Substitutions in a minibinder against methyltransferase type 11

Target, methyltransferase type 11: MTREELQQQVEAIRWFHQIPLGQGVITPGVDDTRAKLRRLRLPDSFAGQTVLDIGAWDGFFSFEAERRGAARVLATDSFSWSGAGWGRKAGFELARRVLNSRVEDRELDVLAISPETIGTFDVVFFLGVLYHMRHPLLALEKVASVTKRQLILETRVDLLGCRAPAMAFYVGDELNADATNWWAPNVAGLRDMLHAVGFKTVRVVARPPSWFTRLRRAVQHGRFSWRHFQRGRVAVHAWKE

Starting minibinder: MLTVDEVLKELKEILKNYELIVVKKNKEKDTLKIVIKDDGKYYQIDLEIDGDDIFPQVSRIKSPLQ

Here is the predicted structure of the unmutated complex.
Amino acid sequence: MTREELQQQVEAIRWFHQIPLGQGVITPGVDDTRAKLRRLRLPDSFAGQTVLDIGAWDGFFSFEAERRGAARVLATDSFSWSGAGWGRKAGFELARRVLNSRVEDRELDVLAISPETIGTFDVVFFLGVLYHMRHPLLALEKVASVTKRQLILETRVDLLGCRAPAMAFYVGDELNADATNWWAPNVAGLRDMLHAVGFKTVRVVARPPSWFTRLRRAVQHGRFSWRHFQRGRVAVHAWKE
Amino acid sequence: MLTVDEVLKELKEILKNYELIVVKKNKEKDTLKIVIKDDGKYYQIDLEIDGDDIFPQVSRIKSPLQ
Repeated sequence: MTREELQQQVEAIRWFHQIPLGQGVITPGVDDTRAKLRRLRLPDSFAGQTVLDIGAWDGFFSFEAERRGAARVLATDSFSWSGAGWGRKAGFELARRVLNSRVEDRELDVLAISPETIGTFDVVFFLGVLYHMRHPLLALEKVASVTKRQLILETRVDLLGCRAPAMAFYVGDELNADATNWWAPNVAGLRDMLHAVGFKTVRVVARPPSWFTRLRRAVQHGRFSWRHFQRGRVAVHAWKE
Repeated sequence: MLTVDEVLKELKEILKNYELIVVKKNKEKDTLKIVIKDDGKYYQIDLEIDGDDIFPQVSRIKSPLQ
């Protein structure tokens, strides 16, 4: 495929991820994918390991796991491929073809995930999905059921001023004018839910900004909103052992 | 480990363009209460400090002496 043909196909697609496709082409996703990759602190190598990417979107993290030597990668999605999100799989399909990737795919709802439907995997990615789940604890049970060793999870968090484990519930498009958001835990709540579904060790690898930073941002925007002051994002690694 | 005095010092710098009405420290409980005035409205900021973590609650109030 020529660079011009590639550019033309890329421009016809609504991208979430920023994916280098070669020939100097990087997909124009809305996600700051390089920054997210740095914050996730992925293992340097997945050699000899199987990886499941739940909520794969355009597949950047699936292809990254393959690049890091994973023996098998399965990408699953339903939200962005045919659901309420983007409703298209074209980005994933173009990227896989152009990269000559062996990443496997299966359109599957998170709640349909089980050892019986897809088997189990050494490493599981659950990135930017939890807050879209109507049933977040059940979703984590399903995720845990297919995780042999390690979960790498990234999510929005809320209620950062609350010490107790807690969940915020969102009405309609309350979160970023996006009606596809239902729940967000605080950090304590996320940790406790992960322990409850069977992970023994939970390590936060990317923390929400400090309260000083969050307060400074609120002041700079000229509006005190305790809802926005309480919000952030977190990345964690969780292990079965 | 953050102290009430360290937190207050940083808070005053962040809020330097706001009118600080009330500052109440409780070093035994590691809490801090601030009242600020912004655009004719009063906001109460209640902070609990635990190690390096800070647990803020913010509420709008009618009067700075509540």

All structures were predicted, and every outcome was computed from those models rather than measured.

The first candidate, Phe55→Trp/Ser59→Arg, ranked higher than the starting design and became the reference. The starting design could not be placed reliably on the target. Now Trp55, on the binder's fourth strand, lay against target loop residues Cys162 and Arg163, while Arg59 only grazed target Trp226. The broad indole may have helped seat the strand, but neither substitution was tested alone.

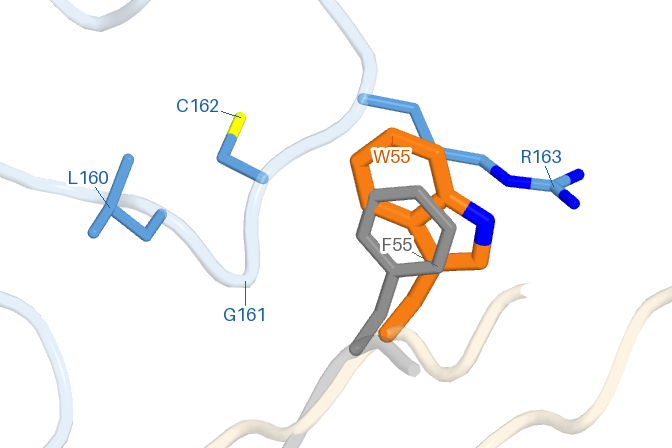
Phe55→Trp beside target Leu160, Gly161, Cys162 and Arg163, with the old side chain in gray, the new one in orange and target residues in blue. In every panel, a dashed line is a polar contact in that particular model; only those that persist from model to model count as bonds in the text.

Ile54→Val, on the same strand, ranked far higher and was carried forward. Both side chains packed against target Trp211, and binder Glu10 lost its contact with target Phe212. Valine, one carbon smaller, may have fitted the indole better, although the contacts did not explain so large a gain.

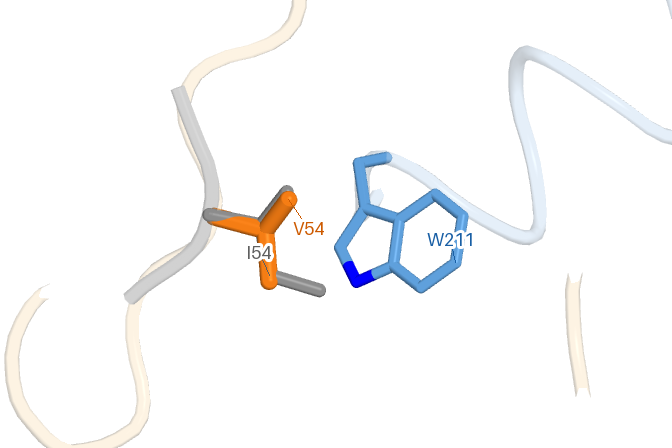
Ile54→Val beside target Trp211.

Asp38→Leu/Leu47→Phe was predicted to stabilize the complex and became the reference. On the second strand, Asp38 had touched target Arg223 and Phe224 and hydrogen-bonded to the latter's backbone, whereas Leu38 packed against target Val219, Gly222 and Phe224. On the third strand, Phe47 reached target Trp211, where leucine had made no lasting contact. Binder Tyr18 also gained a hydrogen bond to the backbone of target Val219. Both new side chains plausibly suited this largely nonpolar surface, but their contributions were not separated.

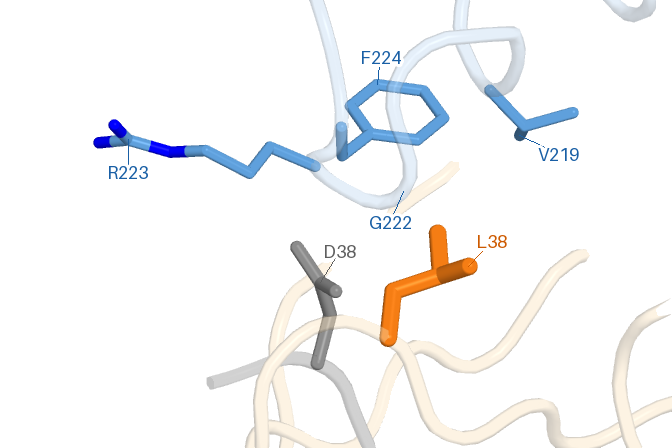
Asp38→Leu beside target Val219, Gly222, Arg223 and Phe224.

Leu15→Phe/Pro56→Trp ranked far lower than the reference. In the binder's helix, Phe15 added target Leu215 to the existing Val219 contact. Trp56 kept proline's contacts with target Trp211 and Phe229, added Leu160, Gly161 and Arg214, and formed a backbone hydrogen bond with Gly161. However, binder Glu10, Tyr18 and Leu38 each lost a contact, suggesting that the added bulk disturbed packing elsewhere.

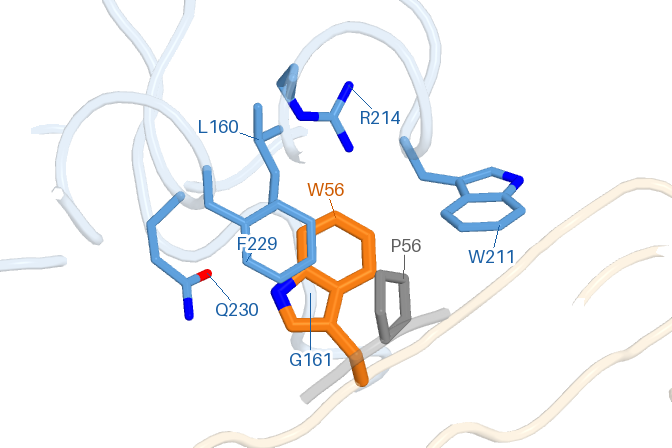
Pro56→Trp among target Leu160, Gly161, Trp211, Arg214 and Phe229.

Trp55→Tyr was predicted to destabilize the complex strongly. The smaller ring kept target Arg163 but exchanged Cys162 for Gly161, and binder Asp39 lost its backbone hydrogen bond with target Gly222. With the rest of the strand unchanged, tyrosine apparently seated the binder less well.

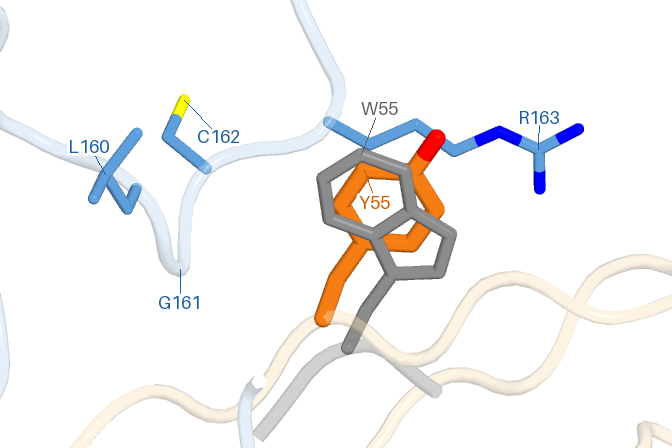
Trp55→Tyr beside target Gly161, Cys162 and Arg163.

Ile45→Leu/Trp55→Tyr also ranked far lower. Ile45, on the third strand, had only brushed target Leu215, and Leu45 made no persistent contact. Tyr55 covered target Gly161, Cys162 and Arg163, but binder Leu15, Tyr18 and Asp39 lost interactions with target Val219 or Gly222. Leu45 thus failed to rescue the tyrosine, and its own effect remained unclear.

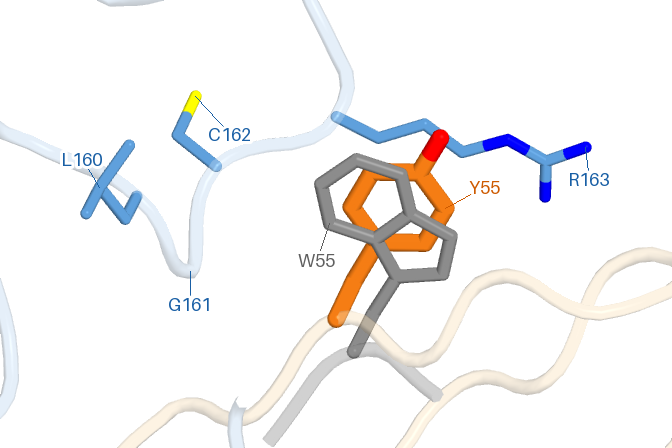
Trp55→Tyr, from the Ile45→Leu/Trp55→Tyr candidate, beside target Gly161, Cys162 and Arg163.

For Tyr18→Phe/Gln44→Leu, the prediction was a much less stable complex. No reliable binding arrangement emerged. Tyr18, in a binder loop, had packed against target Val219 and Gly222 and hydrogen-bonded to both backbones, while Gln44 on the third strand had no regular target partner. Loss of the tyrosine hydroxyl was therefore the likelier cause.

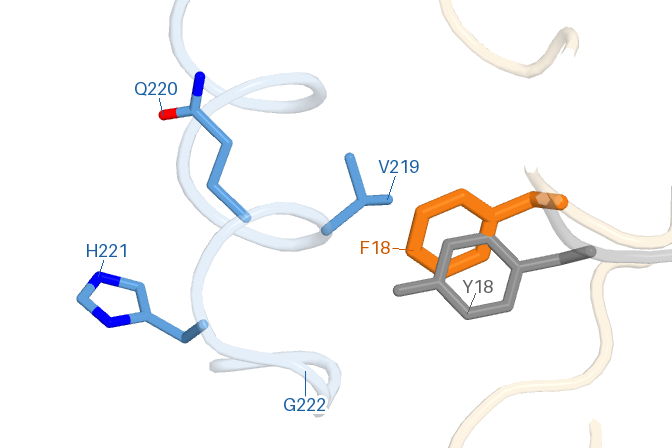
Tyr18→Phe, from the Tyr18→Phe/Gln44→Leu candidate, near target Val219, Gln220, His221 and Gly222.

Gln57→Thr ranked far below the reference. The glutamine, on the fourth strand, had rested against target Gly161 and hydrogen-bonded to its backbone. Threonine kept neither interaction, probably because it was too short to reach.

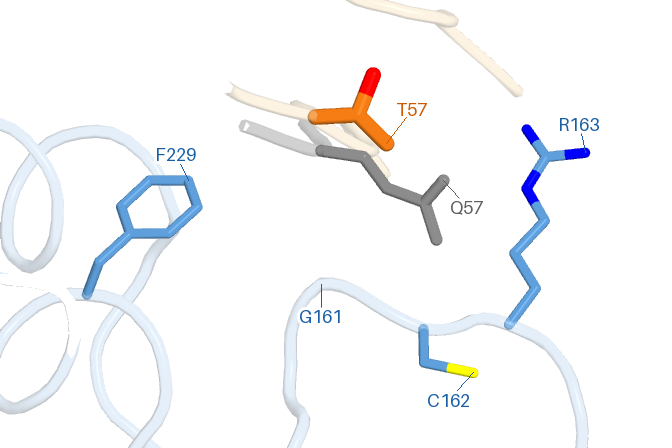
Gln57→Thr near target Gly161, Cys162, Arg163 and Phe229.

Asp39→Asn, in a binder loop, was predicted to destabilize the complex. The backbone hydrogen bond with target Gly222 survived, but the neutral amide lost aspartate's salt bridge and packing with target Arg223. Binder Glu10 also left target Trp211. The negative charge appeared useful in this reference.

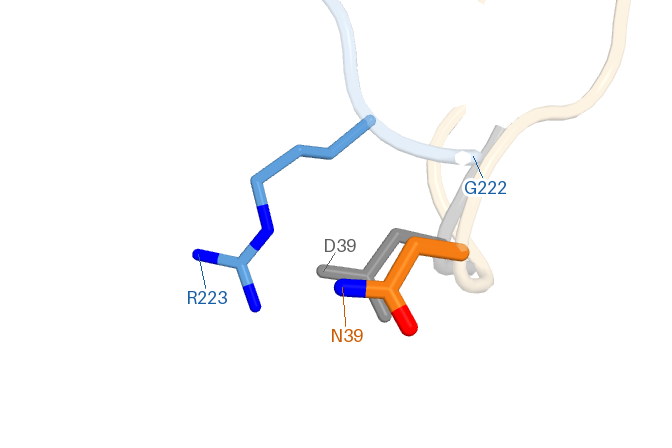
Asp39→Asn beside target Gly222 and Arg223.

Tyr18→Phe on its own ranked far lower. The ring still touched target Val219, but both hydrogen bonds and the Gly222 contact disappeared, and binder Leu15 and Leu38 came away from Val219. Removing only the hydroxyl was enough for a large penalty, suggesting that it anchored this part of the interface.

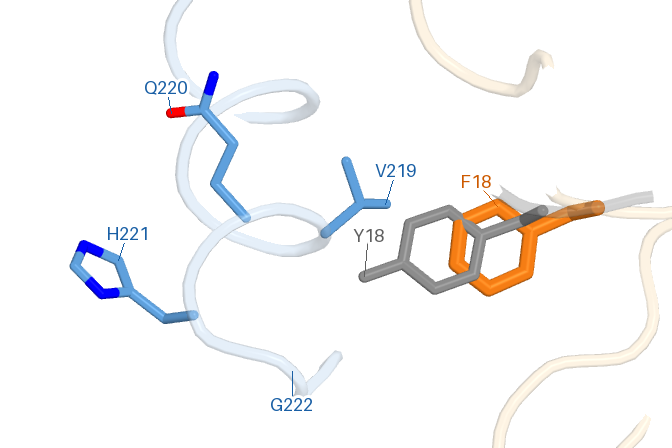
Tyr18→Phe near target Val219, Gln220, His221 and Gly222.

Asn17→Asp/Leu65→Asn ranked lower. Neither loop position made sustained contact with the target before or after. Binder Asp39 nevertheless lost its salt bridge with target Arg223, and binder Gln57 its hydrogen bond to target Gly161. The effect seemed indirect and could not be assigned to either substitution.

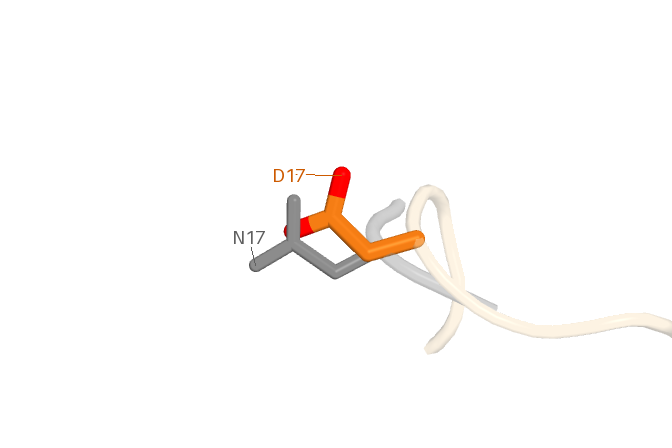
Asn17→Asp, with no target residue near enough to be shown.

Glu48→His/Asp50→Tyr was predicted to be strongly destabilizing. Both acids, on the third strand, had formed salt bridges with target Arg163, and the candidate could no longer be positioned with confidence. Removing both negative charges beside the arginine was a plausible cause, though the need for each was not established.

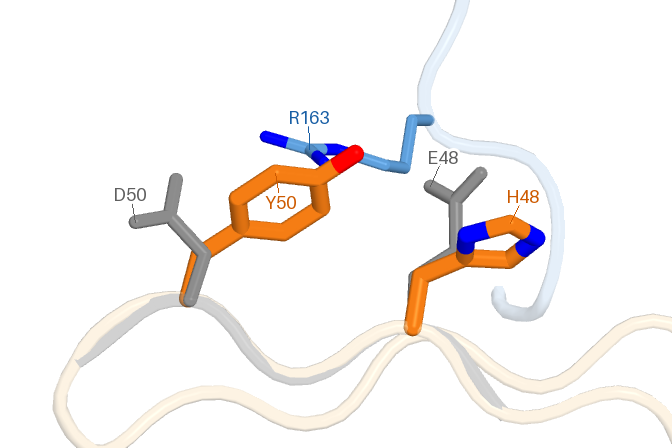
Glu48→His/Asp50→Tyr, superimposed on the reference pose, beside target Arg163.

Val22→Ile, on the first strand, ranked far lower. Neither side chain engaged the target consistently, yet binder Tyr18 lost target Gly222, and binder Leu38 lost both Gly222 and Phe224. The extra carbon may have shifted packing within the binder, but no direct contact accounted for the result.

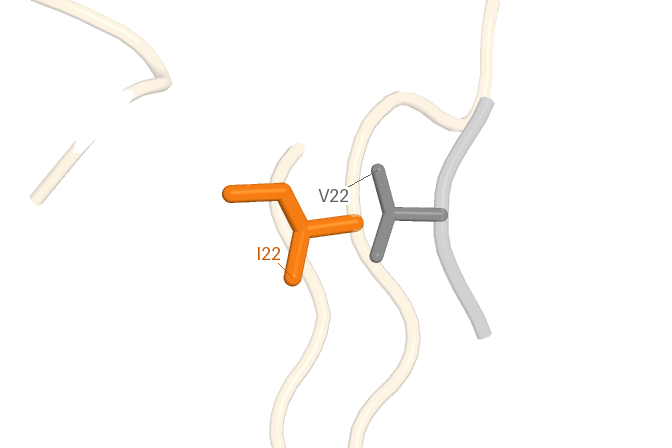
Val22→Ile, with no target residue within drawing range.

A large destabilization was predicted for Leu11→Ala in the helix. Alanine still touched target Trp211, and binder Leu15 gained target Leu215, but binder Asp39 lost its hydrogen bond with target Gly222 and its salt bridge with Arg223. A methyl group probably filled the space beside the indole poorly, allowing the binder to shift.

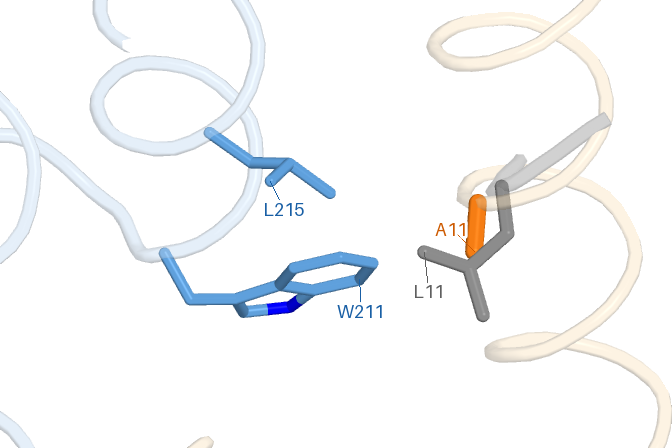
Leu11→Ala beside target Trp211 and Leu215.

Asp50→Glu/Val54→Lys ranked far lower and gave no dependable model of the complex. Asp50 had paired with target Arg163, and Val54 had packed against target Trp211. Glutamate retained the charge with a longer reach, whereas lysine put a long, charged side chain at a compact hydrophobic contact. Lysine was the more likely culprit, but it was not tested separately.

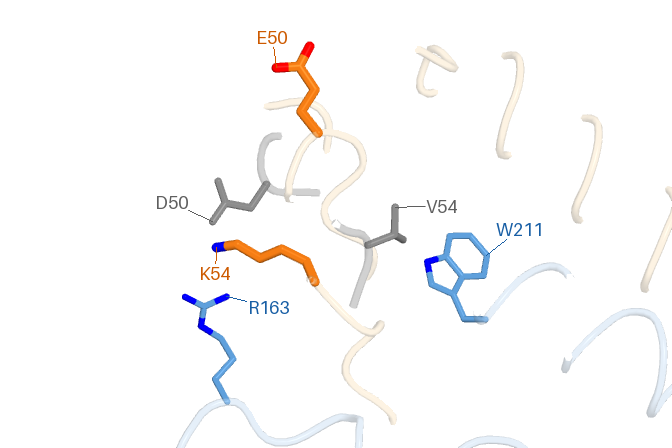
Asp50→Glu/Val54→Lys near target Arg163 and Trp211.

Trp55→Tyr/Pro56→Ala ranked higher and became the reference. Tyr55 packed against target Gly161, Cys162 and Arg163. Ala56 kept target Phe229, exchanged Trp211 for Trp226 and formed a backbone hydrogen bond with Gly161, while binder Asp39 lost its interactions with target Gly222 and Arg223. Because Tyr55 alone had ranked far lower, Ala56 made the difference in that background. Unlike proline, alanine has a backbone NH to donate. The Trp56 candidate had formed this bond too, so the benefit probably came from gaining it without extra bulk.

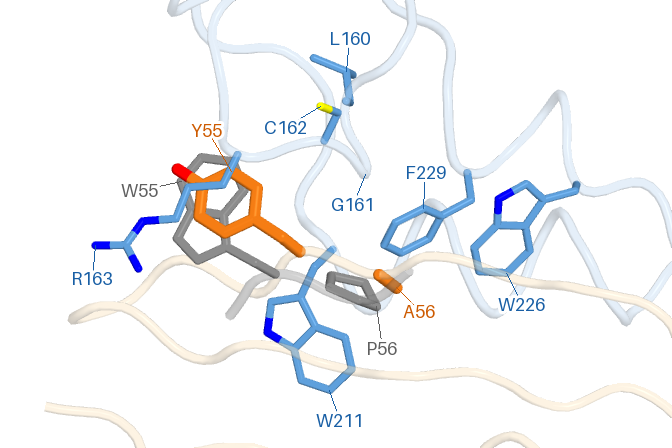
Trp55→Tyr/Pro56→Ala among target Gly161, Cys162, Arg163, Trp211, Trp226 and Phe229.

Ile14→Tyr/Tyr55→His was predicted to destabilize the complex greatly, and its placement on the target was uncertain. Ile14, in the binder's helix, had nestled against target Phe212, Leu215 and Arg216, and Tyr55 had covered target Gly161 to Arg163. Tyrosine may have crowded the first site, or the smaller, more polar histidine may have covered the second poorly.

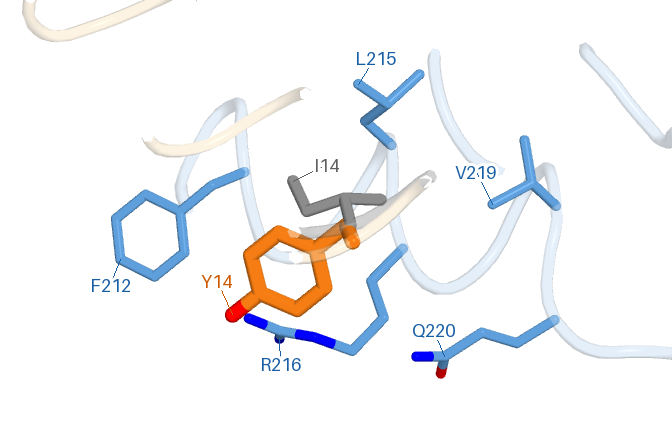
Ile14→Tyr, superimposed on the reference pose, near target Phe212, Leu215, Arg216, Val219 and Gln220.

The best design was the Trp55→Tyr/Pro56→Ala candidate, which ranked far higher than the start and had a confidently predicted interface. Relative to the start, it carried Asp38→Leu/Leu47→Phe/Ile54→Val/Phe55→Tyr/Pro56→Ala/Ser59→Arg.

Final minibinder: MLTVDEVLKELKEILKNYELIVVKKNKEKDTLKIVIKLDGKYYQIDFEIDGDDVYAQVRRIKSPLQ

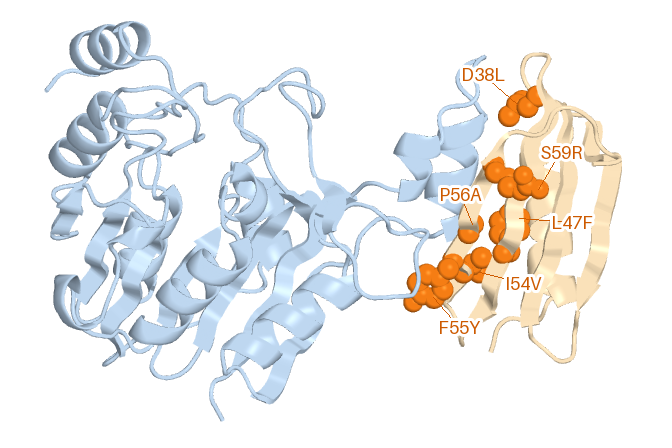
The final complex, with the target in pale blue, the binder in pale orange and side chains that differ from the start as orange spheres.

Overall, the predictions favored closely fitted hydrophobic side chains over the target's helical surface. Binder Val7, Leu11 and Val54 met target Trp211, while binder Ile14, Leu15 and Phe47 covered target Phe212, Leu215 and Val219. Binder Ile36, Leu38, Tyr43, Ile45 and Val58 lay against target Phe224 or Trp226. Size mattered, with leucine preferred to alanine at binder position 11 and valine to isoleucine at 54.

At the target loops, the models favored specific polar partners: binder Tyr18 with its hydroxyl for the Val219 backbone, Gln57 for the Gly161 backbone, and an acid such as Asp50 for Arg163. Binder position 55 suited a large aromatic ring, with tyrosine favored only alongside Ala56, whose backbone bonded to target Gly161. The predictions argued against removing the Tyr18 hydroxyl, shortening Gln57, enlarging Val22 or replacing both acids facing target Arg163. Less certainly, since these came only from paired substitutions, they also argued against a charge at binder position 54 and bulky rings at 14, 15 or 56.